Side-chain replacements in a nanobody against ATP synthase subunit epsilon

The target is the epsilon subunit of the F0F1 ATP synthase from Micrococcales, possibly a single domain of it. The binding site lies mostly on beta strands and mixes hydrophobic and charged side chains.

Target sequence: MAAVLNVEVVSRESVVWQGEAKYVRARTAAGDIGVMAGHQPTLALLSEDGELVIDPVDGERKTARLHEGFLTVSNNRVVIAAKSADI

Starting nanobody sequence: QVQLVESGGGVVQPGRSLRLSCAASGSTSNIFVMGWYRQAPGKQRELVASILISTGLTNYADSVKGRFTISRDNSKNTMYLQMNSLKPEDTAVYYCYAYTFYRRSGVRVDLDSYWGQGTQVTVSS

Predicted complex (target, then binder):
């Protein structure tokens, strides 16, 4: 049984996506960040416009465009909050 | 509605230190992230440092790691940027920045950003 990420992607309009994932990649102000289970506690600020990629445990890769916000990682929990998001 | 006011900028020689302050006022209870950006003449604005208010978790640009430290006053809504070993390439207008974040019932969040007016830091001989 492999460890997984617990991911929540929220925006001002809605919960964009929530679920278990093997991998998340986001465009931050300092470049891309890739997150897998076991990732150290992290805060990253999202770029003004950038791609979010999620590889769910079950299902096909998901992508979205995110506009400003932040990403936090702690204890395999990923919270991504953005001013707006398109899937 | 959050107001952010920076202070502490100035002119210093290379290798010296400066400490920037950012005082937050207004509806500050939902401030979740604070940080610093900078913009040099002719360049794009770049992230310098950020701090997660609840845990103190920090993030730094590679260009400032080991030289700059972001922190908060334990008793106030004031954030600091300690800038050591300053270099000419650190010359920029430094902007304080904050996100407020609050979960509404289940489905939506309030996420807003706020900026200060900027404070000039100049590092030259």
């Amino acid at each position: 049984m492999a460890a997984v990420l617990n991911v929540e992607v929220v925006s001002r309009e809605s919960v964009v996506w929530q679920g278990e994932a093997k991998y998340v990649r986001a465009r931050t102000a300092a470049g891309d960040i890739g997150v897998m289970a076991g990732h150290q506690p992290t805060l990253a600020l999202l770029s003004e416009d950038g791609e979010l990629v999620i590889d769910p445990v079950d299902g096909e890769r998901k992508t979205a465009r995110l506009h400003e916000g932040f990403l936090t990682v702690s204890n395999n929990r990923v919270v991504i909050a953005a001013k707006s998001a398109d899937i | 509605q959050v107001q952010l006011v920076e202070s502490g900028g100035g002119v210093v020689q290379p290798g010296r230190s400066l400490r920037l302050s950012c005082a937050a006022s207004g509806s500050t209870s939902n401030i979740f992230v604070m940080g610093w950006y900078r913009q040099a003449p002719g360049k794009q604005r770049e992230l310098v440092a950020s701090i997660l208010i609840s845990t103190g978790l920090t993030n730094y640009a590679d260009s400032v790691k080991g030289r700059f430290t972001i922190s908060r006053d334990n008793s106030k809504n004031t954030m600091y940027l300690q800038m050591n070993s300053l270099k000419p390439e650190d010359t920029a207008v430094y902007y304080c920045y904050a996100y407020t974040f609050y979960r509404r019932s289940g489905v939506r969040v309030d996420l807003d950003s706020y900026w200060g007016q900027g404070t000039q830091v100049t590092v030259s001989s």

All structures and binding outcomes here are computed by a model, and none is measured experimentally. Residues are numbered sequentially along each chain, without an antibody numbering scheme. Each round alters the incumbent, the best design so far.

The first round makes L111N in CDR3, where the leucine lies against target F70, A81, A82 and K83. Compared with the incumbent, the starting design, the variant shows a large loss of predicted affinity. The asparagine turns to hydrogen bond with the backbone of target S11 and R12, and binder F101 loses target F70 and A81. These polar bonds apparently cannot make up for the lost hydrophobic packing.

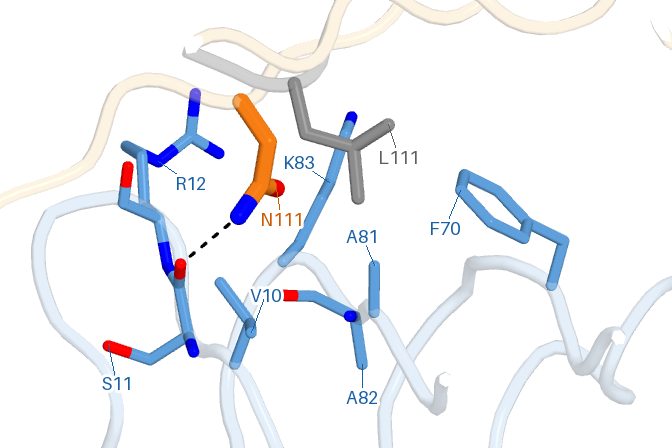
L111N near target R12, F70, A81 and K83, with the old side chain gray, the new one orange and target residues blue. In every panel, a dashed line is a polar contact in that particular model; a bond that most other predictions lack is treated as absent in the text.

Round 2 combines F32Y/L111I. F32 in CDR1 touches target F70, and L111 covers target F70 and A81 to K83. The variant behaves as an improved binder in the model and becomes the incumbent. Both new residues keep those contacts, and I111 adds a hydrogen bond from its backbone to target R12. Isoleucine may steady the loop while preserving hydrophobic cover, but neither replacement can be credited separately.

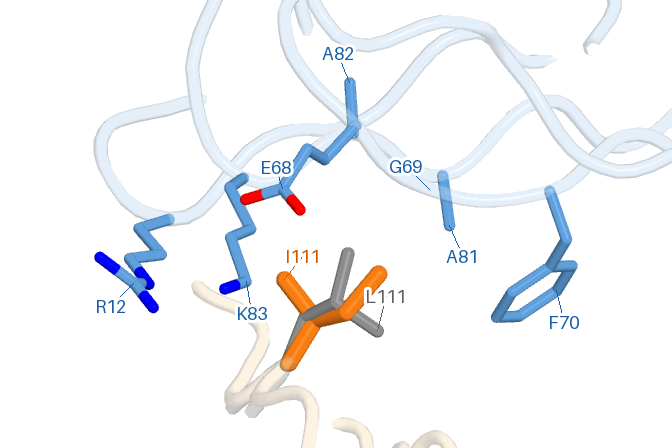
L111I with target R12, F70, A81, A82 and K83.

Round 3 tests V33I in CDR1, where the valine contacts target L43 and F70. Predicted recognition of the target is essentially unchanged, and the incumbent stays. Isoleucine also reaches target L45, but binder L52, Y99 and F101 each lose a contact. The gains and losses plausibly cancel.

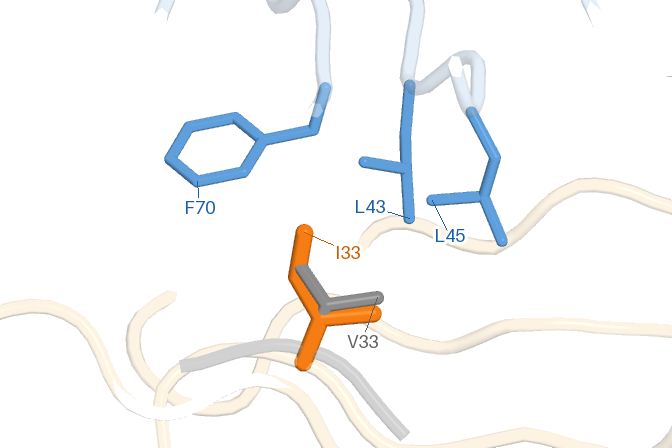
V33I with target L43, L45 and F70.

Round 4 pairs F101S/I111L in CDR3. F101 rests against target V10, F70 and A81, and I111 against F70 and A81 to K83. The predicted consequence is greatly weakened binding. S101 makes no stable contact, while L111 retains everything except A82. Loss of the aromatic ring is the likelier cause, since the starting design also has L111, although this round does not separate the two.

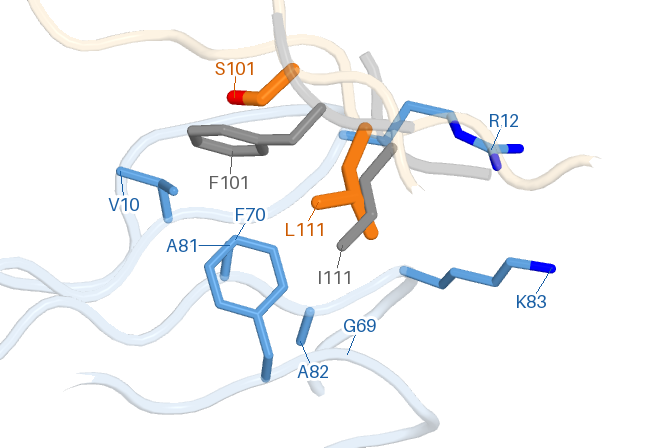
F101S/I111L with target V10, R12, F70, A81 and K83.

Round 5 makes L52W in CDR2, replacing a leucine that touches target T72. Under this replacement, predicted affinity falls sharply. The model cannot place the nanobody reliably, so no new contacts can be assigned. Tryptophan may simply be too large for the space.

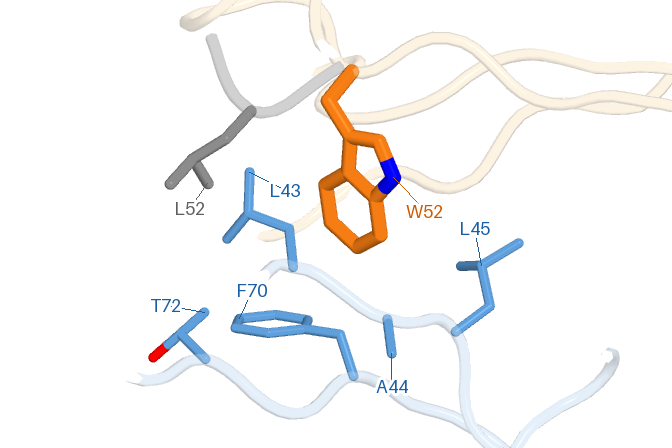
L52W with target L43, L45, F70 and T72.

Round 6 introduces V33W at the valine facing target L43 and F70. Relative to the incumbent, the variant shows a large drop in computed affinity. Tryptophan spreads over target L43, A44, L45 and F70, while binder L47, L52 and L57 lose target A29, T72 and L43, respectively. The ring probably gains its contacts by displacing its neighbors.

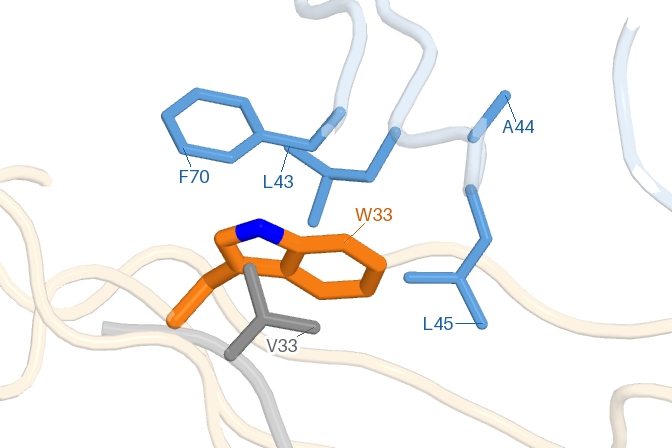
V33W with target L43, A44, L45 and F70.

Round 7 makes S50Y in CDR2, where the serine only grazes target L43 and L45. The variant is modelled as a severely compromised binder. Tyrosine lies along target L43 to L45 and hydrogen bonds to the L43 backbone. However, binder V33 loses target F70, Y37 loses L45 and L52 loses T72, which suggests that the added bulk shifts the nanobody's seating.

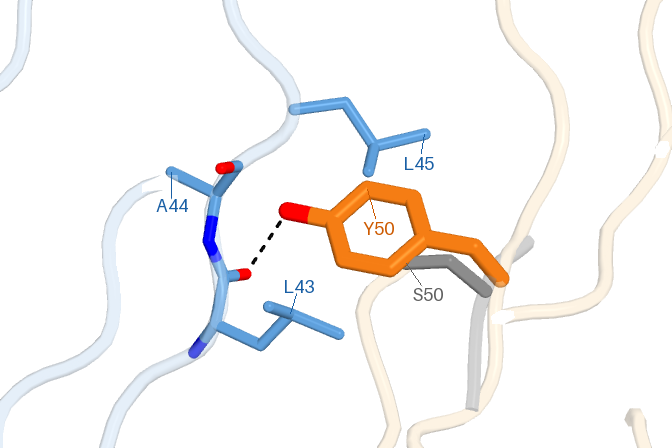
S50Y with target L43, A44 and L45.

Round 8 tests V33F, again replacing the valine against target L43 and F70. Predicted recognition is much poorer. Phenylalanine touches the same three target residues as isoleucine did, so its own contacts do not explain the difference. As with tryptophan, binder L57 loses target L43, consistent with crowding by an aromatic ring.

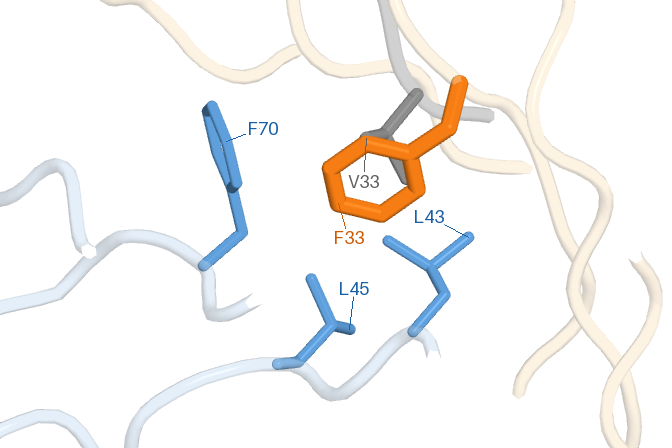
V33F with target L43, L45 and F70.

Round 9 makes D112P in CDR3, where the aspartate forms a salt bridge with target R12. The computed consequence is much weaker binding. Proline has no lasting target contact. Binder V107 and V109 lose target V15 and S11, and Y99 loses its hydrogen bond to target G69. Besides removing the charge, proline probably distorts the loop by restricting its backbone.

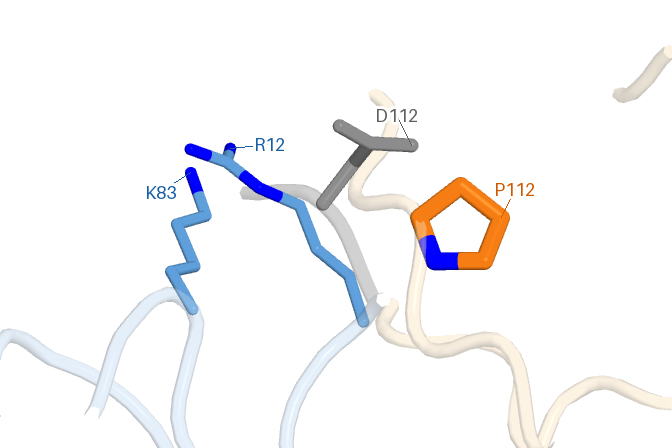
D112P with target R12 and K83.

Round 10 introduces R103W at a CDR3 arginine paired with target E8. With this replacement, predicted affinity goes down. Tryptophan settles against target V10 and V15, while binder V107 loses V15 and I111 loses target F70. The new hydrophobic contacts seem not to repay the lost salt bridge and the loop's rearrangement.

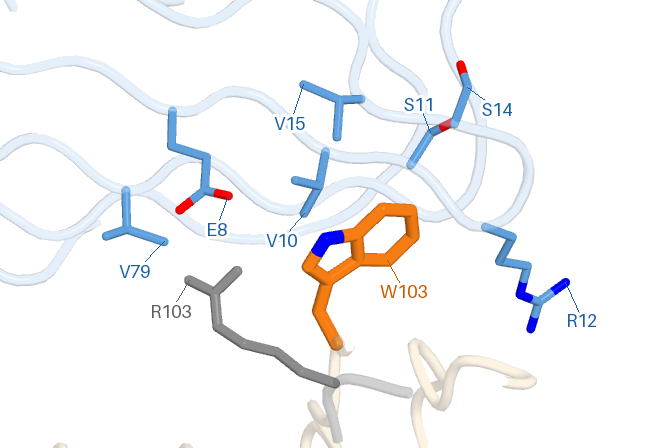
R103W with target E8, V10 and V15.

Round 11 makes I111D. The isoleucine covers target F70 and A81 to K83, and its backbone bonds to target R12. Against the incumbent, the variant shows a steep loss of predicted affinity. No dependable binding arrangement emerges. Together with L111N, this suggests that the position needs a nonpolar side chain despite the basic target residues nearby.

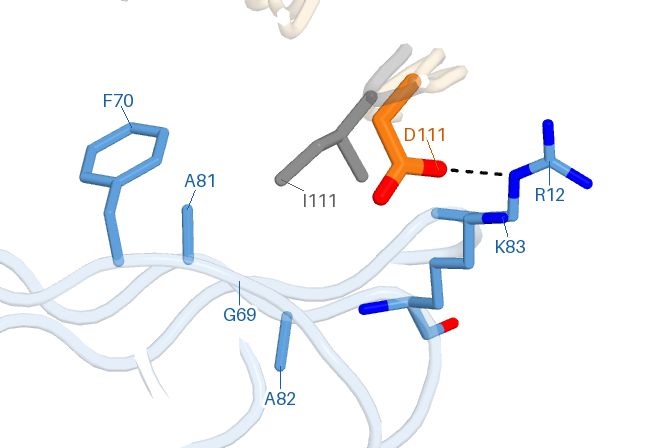
I111D with target R12, F70, A81 and K83.

Round 12 tests S113L in CDR3, where the serine hydrogen bonds to target K83. The variant is predicted to bind about as well as the incumbent, which is retained. Leucine only brushes target E68 and K83, while binder R45 gains a salt bridge with target E48 and binder Y99 gains target L45. The serine's bond is either minor or offset by these changes.

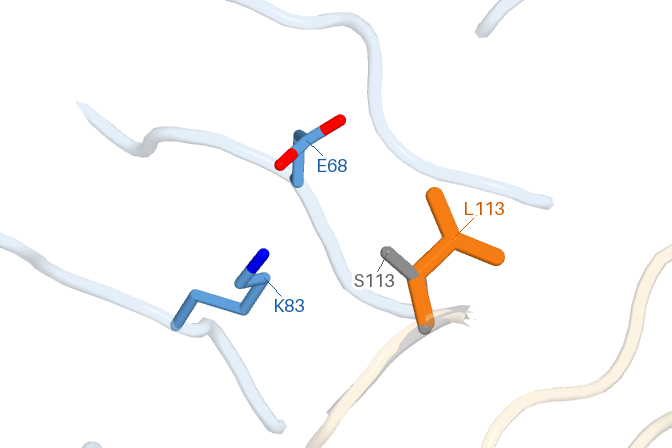
S113L with target E68 and K83.

Round 13 makes Y99F in CDR3. The tyrosine lies against target G69 and F70 and hydrogen bonds to the G69 backbone. Predicted recognition is better, and the variant becomes the incumbent. Phenylalanine gives up that bond but contacts target E68, G69, F70 and K83. Binder I111 gains target V10 and S11 as V109 loses them. Without the hydroxyl, the ring may be freer to settle against the target.

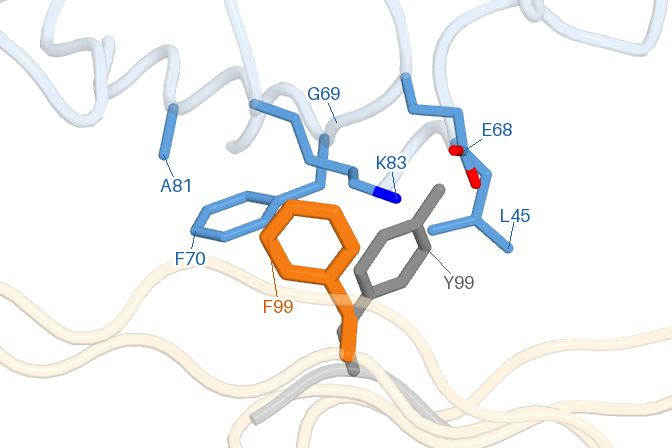
Y99F with target E68, G69, F70 and K83.

Round 14 introduces D112S, replacing an aspartate that now bridges both target R12 and K83. The predicted consequence is weakened binding. Serine makes only marginal contact with R12, although binder V109 gains target V10 and R12. Because serine lacks proline's backbone constraint, this round points more directly to the value of the negative charge.

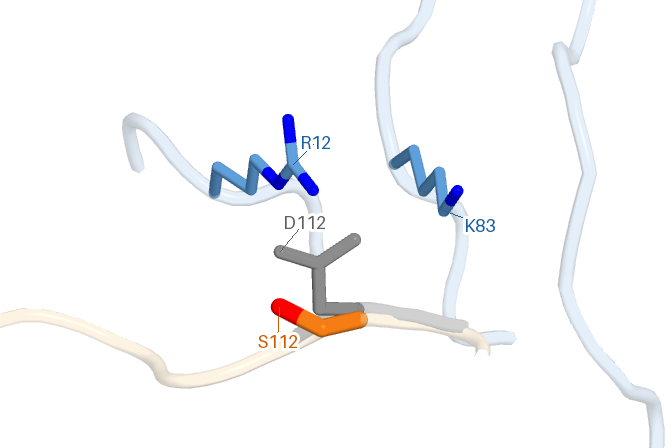
D112S with target R12 and K83.

Round 15 tests V33M, with the valine now touching target L43, L45 and F70. Under this replacement, modelled affinity drops steeply. Methionine keeps L43 and F70 but not L45, and binder L47, S50 and F99 each lose a contact. Since only isoleucine has matched valine here, the position appears to need a compact, beta-branched side chain, and hydrophobicity alone seems insufficient.

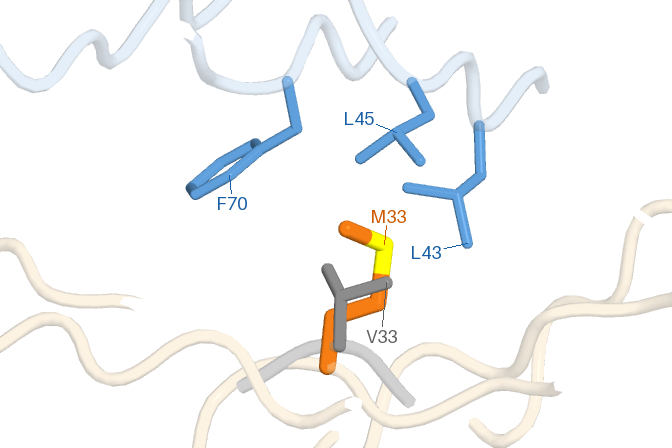
V33M with target L43, L45 and F70.

Round 16 makes S113D, where the serine now hydrogen bonds to target E68 and K83. Compared with the incumbent, the variant shows a gain in predicted affinity and is carried forward. Aspartate lies against K83 and forms a salt bridge with it. Elsewhere, binder Y32 moves from target F70 to hydrogen bond with T72, and binder L47 gains F70. Charge pairing is a likely reason, given the neutral result with leucine, though the wider shift may contribute.

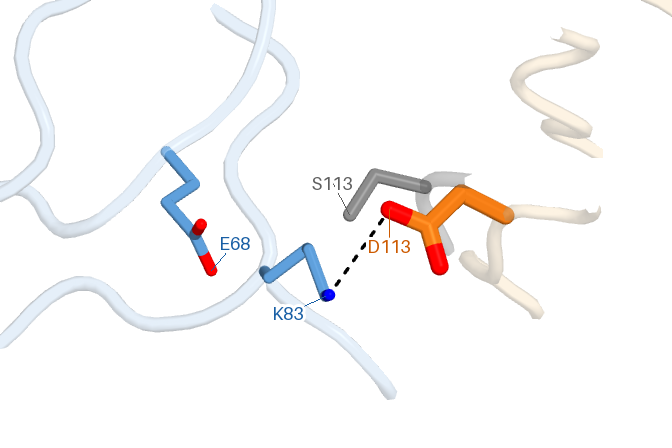
S113D with target E68 and K83.

The best design overall carries F32Y/Y99F/L111I/S113D. It is predicted to bind far better than the starting nanobody, and its interface is modelled with confidence.

Final nanobody sequence: QVQLVESGGGVVQPGRSLRLSCAASGSTSNIYVMGWYRQAPGKQRELVASILISTGLTNYADSVKGRFTISRDNSKNTMYLQMNSLKPEDTAVYYCYAFTFYRRSGVRVDIDDYWGQGTQVTVSS

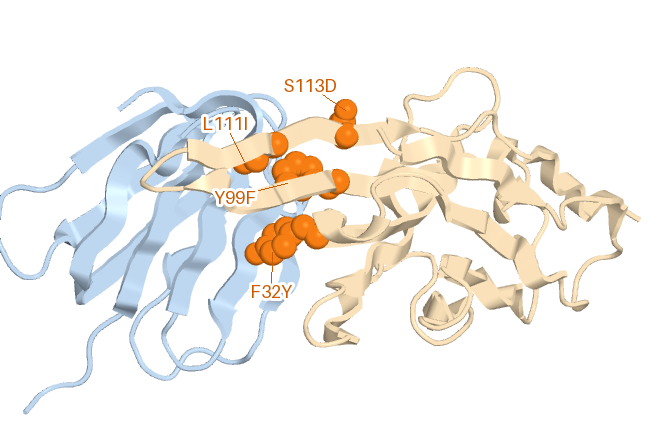
The final complex, with the target pale blue, the binder pale orange and side chains that differ from the start shown as orange spheres.

The predictions favor a binder that covers this target's hydrophobic surface with closely fitting side chains. In CDR3, that means phenylalanine at 99 against target G69, F70 and A81, and an aliphatic residue at 111 against V10 and A81 to K83. The ring of binder F101, beside target V10, is probably also needed. Binder position 33 suits valine or isoleucine next to target F70, position 50 favors serine over tyrosine, and L52 and L57 cover target T72 and P41 to L43. Binder Y32 also bonds to T72, while the backbone of V107, V109 and I111 pairs with target V15, E13 and R12.

Around this core, the predictions favor complementary charges: arginine at binder position 103 for target E8, and aspartate at 113 for target K83. Aspartate is also preferred at 112, near target R12 and K83, although its salt bridges are absent from the final model. The predictions disfavor polar side chains at 111, proline or serine at 112, tryptophan at 103, methionine at 33, and large rings at 33, 50 or 52, even where these add contacts of their own.